An arginine on a β-strand of emfourin, the protealysin inhibitor from Geodermatophilus, sat at the centre of this site, where the starting nanobody paired with its backbone and surrounded its side chain with acidic and hydrophobic groups.

The target sequence was: MTQRIQVEVTRTGGFGGLMTSRSADTDALPPEDARRLAELVDGLDLEALRIPPGRTRPVPDAFQYDISISRAGEHVRLRLHDPDVPAELRPLIQFVLQRT

The starting nanobody was: QVQLQESGGGLVAAGGSLRLSCAASGNIFNFARMGWYRQAPGKERELVASIGRLGFANYADSVKGRFTISRDNAKNTVYLAMASLKPEDTAVYYCAAEDFEGTVVSRLFGPEYDYWGQGTQVTVSS

Predicted structure:
């Protein structure tokens, strides 16, 4: 059995300061979606995502992303602005934000 | 800056129930995760339960099915409902929170939360 994975994404910003929060949990998803979530998370190097925040500069009206990932006793929290979002995270962000 | 204040501890007989509260001085939605830890005499502090911004809860195996963590954003408060209490649950219970300042990888069951309360004693008599 794969480890339970829980992901929360909050996107803030854009014109008007909109906020969208979505979540995904492998224990609550249909099997195909749970596999996809696991692939997206297992494909990340979480230690490599520990990027020093000194070069994060907000662009007016750009999105900010608050991302929480929990798996196998590990917890990662990230606050990133759109120009600095690592490319490998974007499929995960998109997958979670598209959930209803 | 953020202050956490626990309440609801006390003495209770085995099999009884208590509800702990943790009131925050700020908006708890700003935290990535909040949780409850406990420390019994002579033991290391251990995670009891935690809850994410959107309500995902995690529990230590020793309390699953007996304890429930919940949050009330309007009151800026996190609760720990404890049922079927055992003498082994006797400990000081601490509220803790982590925010989104910077990028952090931490252990879900580790002691690396950013903010801590002073603790509240729970004593379960046999």
């Amino acid at each position: 059995m794969t480890q339970r994975i829980q992901v929360e994404v909050t996107r803030t910003g854009g014109f008007g300061g909109l906020m969208t929060s979505r979540s995904a949990d492998t224990d609550a998803l249909p099997p195909e979606d749970a596999r996809r979530l696991a692939e997206l998370v297992d494909g990340l190097d979480l230690e490599a995502l520990r990027i020093p925040p000194g070069r994060t500069r907000p662009v007016p009206d750009a999105f900010q992303y608050d991302i929480s990932i929990s798996r196998a006793g590990e917890h990662v929290r990230l606050r990133l602005h759109d120009p600095d979002v690592p490319a490998e995270l974007r499929p995960l962000i998109q997958f979670v934000l598209q959930r209803t | 800056q953020v202050q956490l204040q626990e309440s609801g501890g006390g003495l209770v007989a085995a099999g009884g129930s208590l509800r702990l509260s943790c009131a925050a001085s700020g908006n708890i939605f700003n935290f990535a995760r909040m949780g409850w830890y406990r420390q019994a005499p002579g033991k290391e502090r251990e995670l009891v339960a935690s809850i994410g911004r959107l309500g995902f809860a995690n529990y230590a195996d020793s309390v699953k099915g007996r304890f429930t963590i919940s949050r009330d954003n309007a009151k800026n408060t996190v609760y720990l409902a404890m049922a079927s209490l055992k003498p082994e649950d006797t400990a000081v219970y601490y509220c803790a929170a982590e925010d989104f300042e910077g990028t952090v990888v931490s252990r879900l069951f580790g002691p690396e939360y950013d903010y801590w309360g002073q603790g509240t004693q729970v004593t379960v008599s046999s």

Every structure and binding outcome here came from a structure prediction model, with nothing measured. Numbering is sequential along each chain and follows no antibody scheme.

CDR3 ran along the target from G73 to R79, while CDR2 covered the sheet around target E8 and S23. Each variant was made from the parent sequence, meaning the best design up to that point.

The first variant was R33Q+E98W+F100D. R33 in CDR1 grazed target S70 and H75; in CDR3, E98 hydrogen-bonded to target H75 and formed a salt bridge with R77, and F100 lay against target D66 and R77 to R79. Predicted affinity decreased, and no reliable pose emerged. Removing a salt bridge and placing a carboxylate near target D66 were both plausible costs.

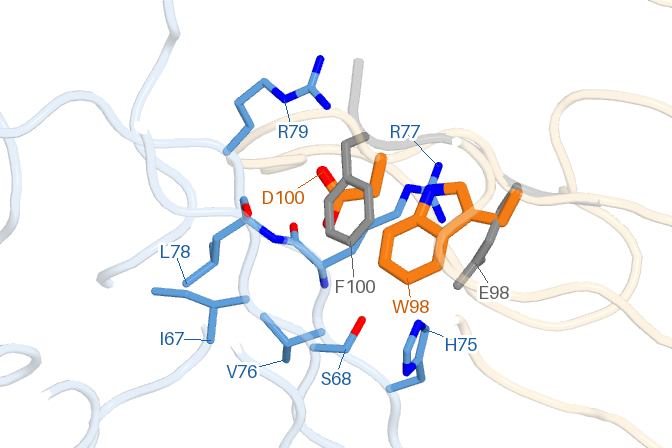
F100D and E98W are overlaid on the parent pose near target H75, R77 and R79, with old side chains gray, new ones orange and target residues blue. These views use one predicted model apiece and draw its polar contacts as dashes; the description keeps to bonds found in a majority of the models.

L54F+V104Y enlarged a CDR2 leucine resting on target E8, S21 and R22, and a CDR3 valine paired with the backbone of target R77. The modelled interface deteriorated. With the nanobody's placement uncertain, neither ring could be singled out.

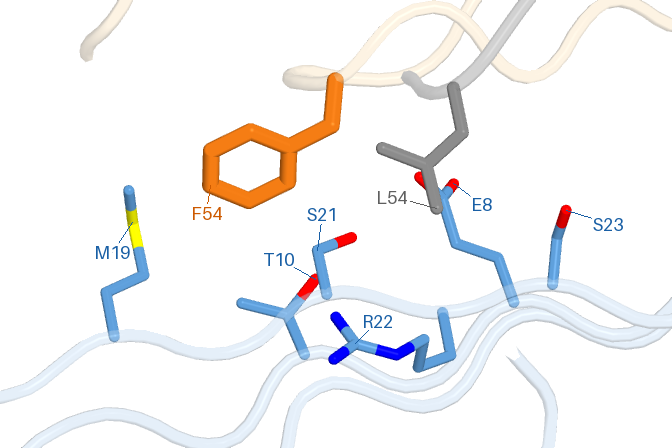
L54F is shown with target E8, S21 and R22.

F100Y+R107N+F109Y added a hydroxyl to the ring beside target D66 and changed two CDR3 residues that only brushed target G73. Predicted affinity decreased, and the docking became uncertain. F100 had the most contact to lose, making the tyrosine the natural suspect.

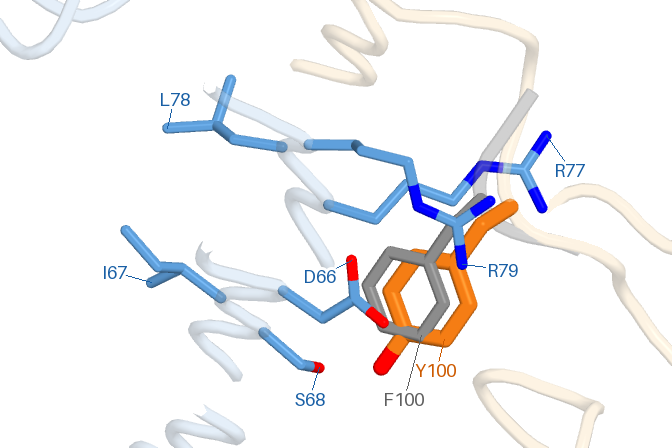
F100Y appears beside target D66, R77 and R79.

In T103N+F109D, both in CDR3, the threonine had leaned on target R50 and L78, while the phenylalanine hardly reached G73. The modelled interface improved, and this became the parent sequence. N103 kept the packing and hydrogen-bonded to the backbone of target R79, and the backbone of binder E101 gained a bond to target R77. D109 made no steady contact, so the longer reach of the amide seemed the likelier explanation, though the two were not separated.

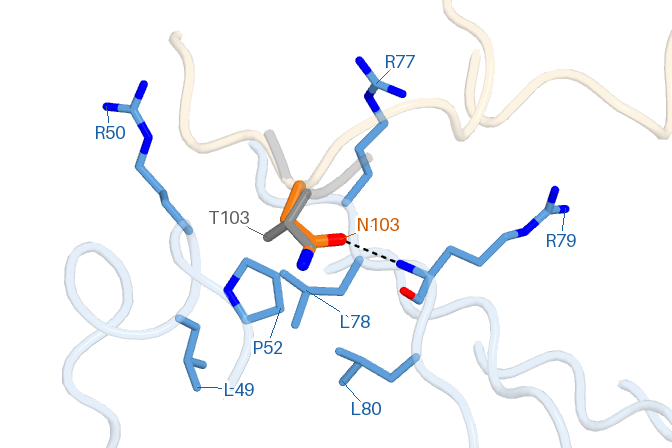
T103N is shown among target R50, L78 and R79.

L54S+L108H replaced two leucines, one against target E8, S21 and R22, the other covering target G73 and H75 and paired with the G73 backbone. Predicted affinity decreased. S54 added hydrogen bonds to target E8 and S23, but H108 lost the backbone pairing and nearly all contact, and binder A32, R33 and F56 each lost some packing. The new polar contacts apparently did not repay those losses.

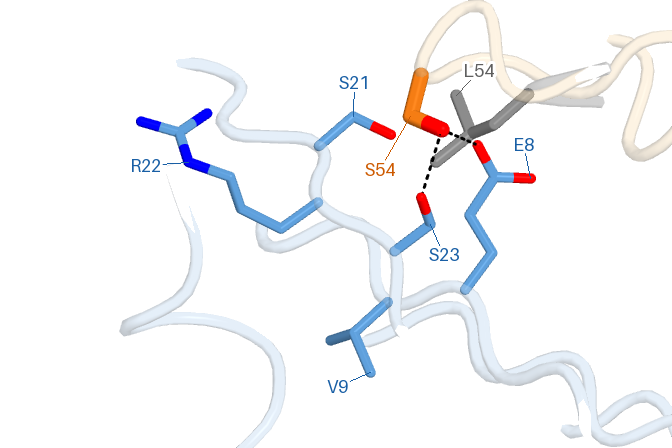
L54S is drawn with target E8, S21 and S23.

Next came N103V+L108G, at the amide bonded to target R79 and the leucine on target G73. The modelled interface deteriorated sharply, leaving no dependable pose. Valine cannot form a side-chain hydrogen bond and glycine offers nothing to pack, so CDR3 may have loosened at two points.

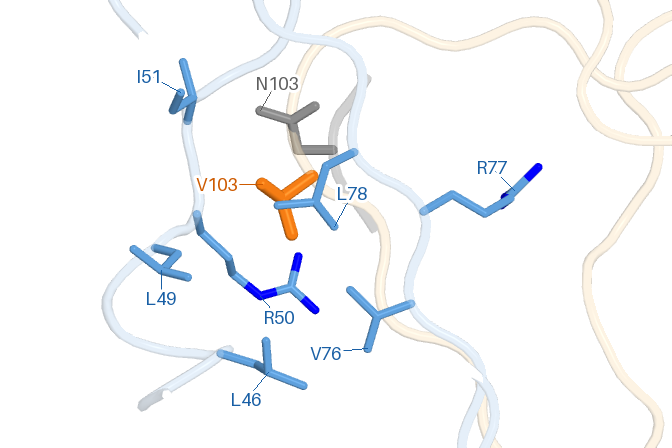
N103V is shown near target L49, R50 and L78.

N103E+V105S changed the same asparagine along with the CDR3 valine lying on target R50 and V76. There was a large decrease in predicted affinity, and the complex could not be placed with confidence. Glutamate cannot donate a hydrogen bond to a backbone carbonyl, and serine probably gave up useful nonpolar contact.

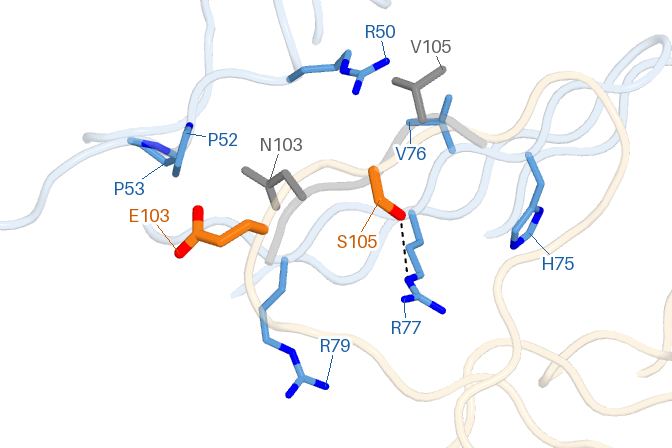
N103E and V105S appear with target R50, V76 and R79.

D99E+F100Y lengthened a CDR3 aspartate that held target R77 by a backbone hydrogen bond and a salt bridge, and altered the neighbouring ring on target D66 and R77 to R79. Predicted affinity decreased steeply, with no trustworthy pose. Both substitutions were conservative, which suggested little spare room in this part of the loop.

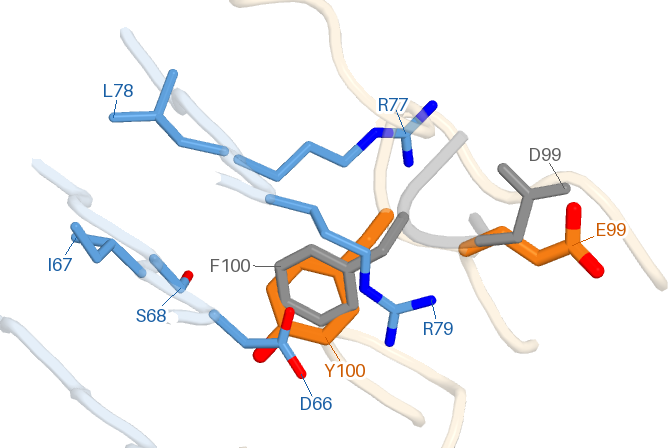
F100Y and D99E are drawn beside target D66, R77 and R79.

R33A+N103V removed an arginine that now rested on target H75, together with the amide reaching target R79. The modelled interface deteriorated greatly and its geometry became unreliable. All three variants that replaced N103 had fared alike, consistent with a need for the amide, although each carried a second substitution.

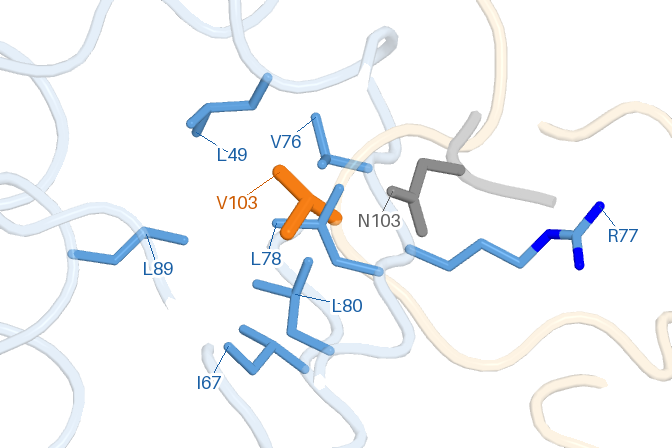
N103V is overlaid on the parent pose near target L49, R77 and L78.

D99N+V105A neutralised the aspartate paired with target R77 and trimmed the valine on target R50 and V76. Predicted affinity decreased. N99 kept its backbone hydrogen bond but lost the salt bridge, and A105 reached target R50 but no longer V76. Either loss could have accounted for the result.

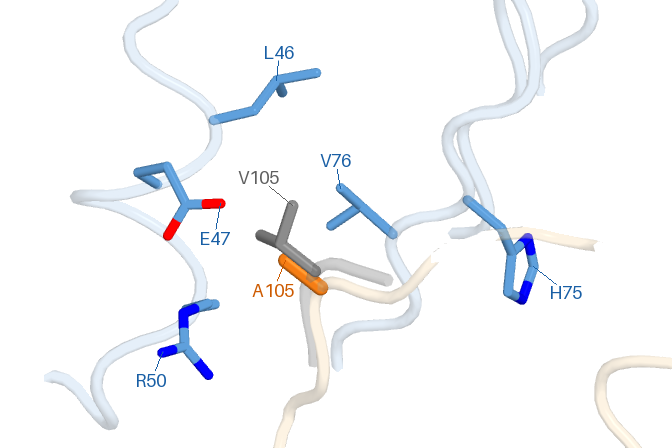
V105A is shown with target R50 and V76.

E98D+V104F+S106G shortened the glutamate spanning target H75 and R77, and changed the two residues paired with the backbones of R77 and H75. Predicted affinity increased, and all three substitutions entered the parent sequence. F104 lay across both target side chains, G106 preserved the backbone pairing, and D98 kept the salt bridge but lost the bond to H75. Binder E101 gained a salt bridge to target R79, and N103 and V105 gained hydrogen bonds to target L49 and R50, respectively. The ring's wider coverage was a plausible contributor, and its acceptance argued against bulk at 104 alone explaining L54F+V104Y.

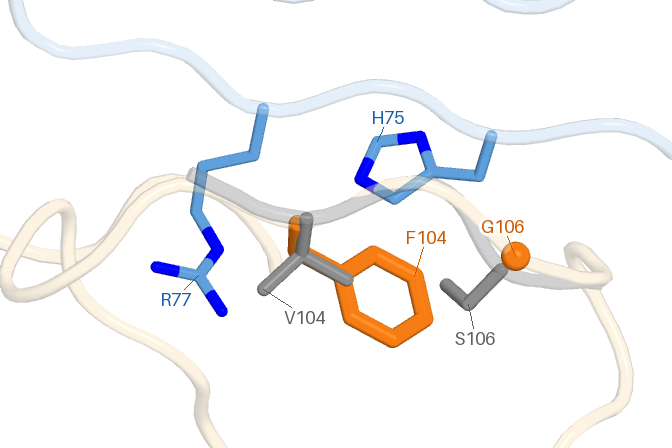
V104F and S106G appear with target H75 and R77.

F56Y+N58D+F100L altered the CDR2 ring spread over target Q6, E8 and S23 to D25, an asparagine just reaching Q6, and the CDR3 ring on target D66, R77 and R79. The modelled interface deteriorated severely, and no clear pose remained. An extra acid near target E8 and D25 may have been unwelcome, as may the loss of a flat ring at 100.

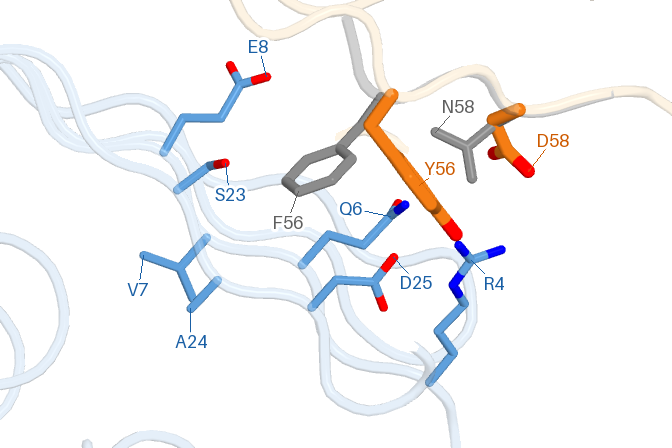
F56Y and N58D are overlaid on the parent pose by target Q6, E8 and D25.

F29M+F56A+F100R replaced those same two rings and a third, in CDR1, that touched target M19. Predicted affinity decreased by a wide margin, without a credible docking. Alanine probably left the sheet uncovered, while arginine at 100 would have faced two target arginines.

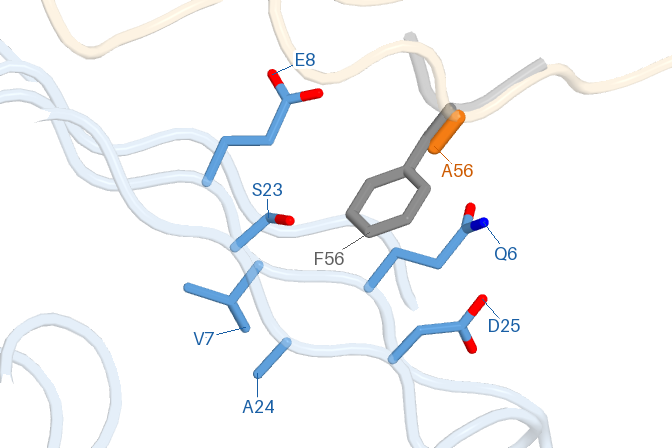
F56A is overlaid on the parent pose by target Q6, E8, S23 and D25.

G52T+D98E gave a side chain to a CDR2 glycine that scarcely met target E8, and returned the aspartate on target R77 to glutamate. The modelled interface improved greatly, making this the parent sequence. T52 hydrogen-bonded to target E8, and E98 again engaged both H75 and R77. Binder R33 gained a hydrogen bond to target H75, and F100 gained packing on target I67 and a backbone bond to R79. Binder R53 lost its backbone bond to target E8, and E101 its salt bridge. Securing both loops together may have seated the whole nanobody better.

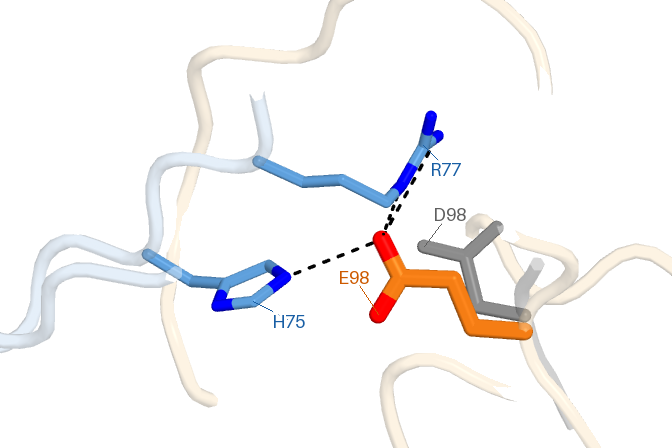
D98E is shown with target H75 and R77.

T52G+L54I removed the hydroxyl bonded to target E8 and reshaped the leucine on target E8, S21 and R22. A large decrease in predicted affinity followed. I54 kept the leucine's contacts and added target S23, but G52 could not keep the hydrogen bond, and the links from binder R33 to target H75 and from F100 to target I67 weakened or disappeared. That pointed more toward the missing threonine than the isoleucine.

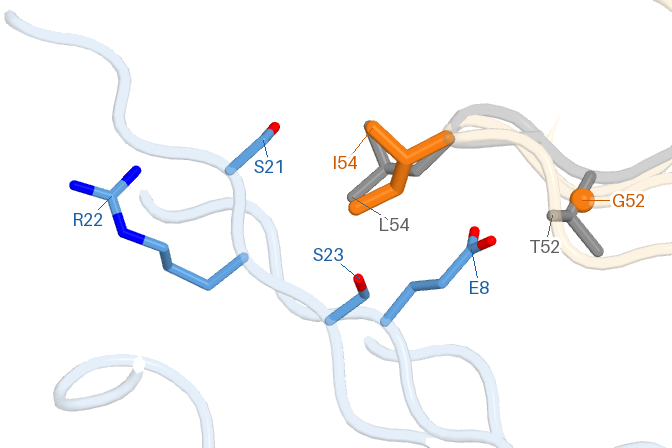
L54I and T52G are drawn with target E8, S21, R22 and S23.

T52G+G102K paired the same reversal with a change to a CDR3 glycine whose backbone bonded to target R77. Again the modelled interface deteriorated sharply. K102 retained that bond, but the hydrogen bonds from binder positions 52 and 33 were lost, as was packing by E98 on target H75 and F100 on I67. Two similar results sharing T52G implicated the threonine, although it was never changed alone.

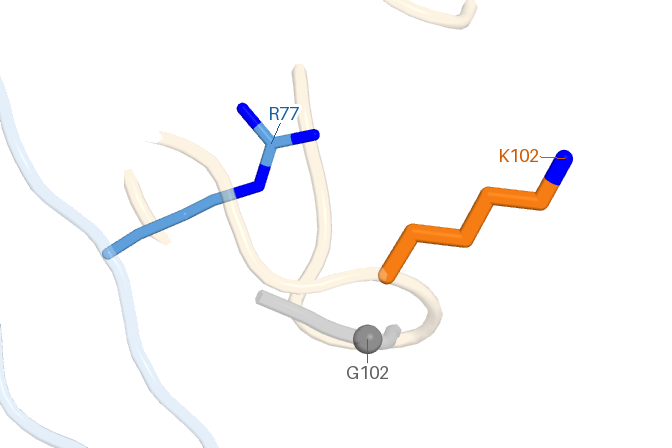
G102K appears beside target R77.

A32H+F56H+G106R changed a CDR1 alanine against target R77, the ring over target Q6, E8, S23 and D25, and the glycine paired with target H75. Predicted affinity decreased markedly, and the pose was too uncertain to read. Crowding at 32 or 106 was one possibility, and a smaller, more polar ring at 56 another.

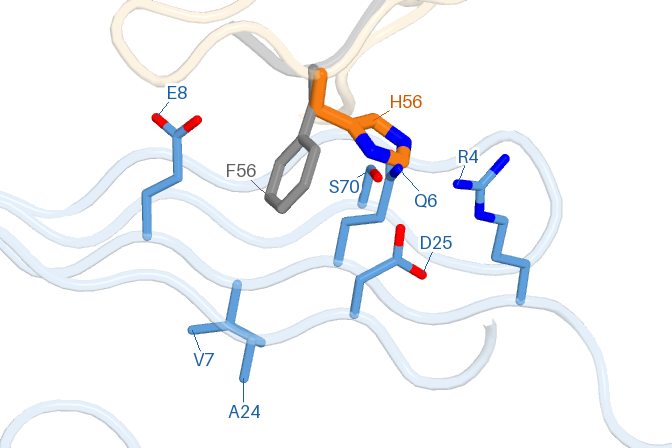
F56H is overlaid on the parent pose near target Q6, E8 and D25.

The best design was therefore the one reached with G52T+D98E. It differed from the start by G52T+T103N+V104F+S106G+F109D, and its confidently modelled interface was greatly improved.

Its sequence was: QVQLQESGGGLVAAGGSLRLSCAASGNIFNFARMGWYRQAPGKERELVASITRLGFANYADSVKGRFTISRDNAKNTVYLAMASLKPEDTAVYYCAAEDFEGNFVGRLDGPEYDYWGQGTQVTVSS

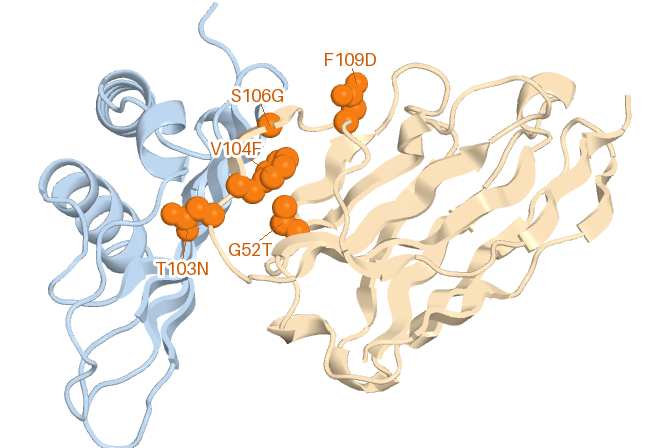
The whole final complex is shown with the target pale blue, the binder pale orange and side chains that differ from the start as orange spheres.

Overall, the predictions favored a CDR3 that paired its backbone with target R77, H75 and G73 through positions 104, 106 and 108. Around that pairing they favored a glutamate at 98 long enough to reach both H75 and R77, aspartate at 99, phenylalanines at 100 and 104, an asparagine at 103 to bond with the target backbone, and aliphatic packing from V105 and L108. In CDR2 they favored a small hydroxyl side chain at 52 for target E8, with L54 and F56 covering the sheet. Because substitutions always came in groups, these preferences remained inferences. The changes to avoid were those that recurred in poorer models: replacing F56, F100 or N103, removing T52, and trading the packing at 54, 105 or 108 for smaller or more polar side chains.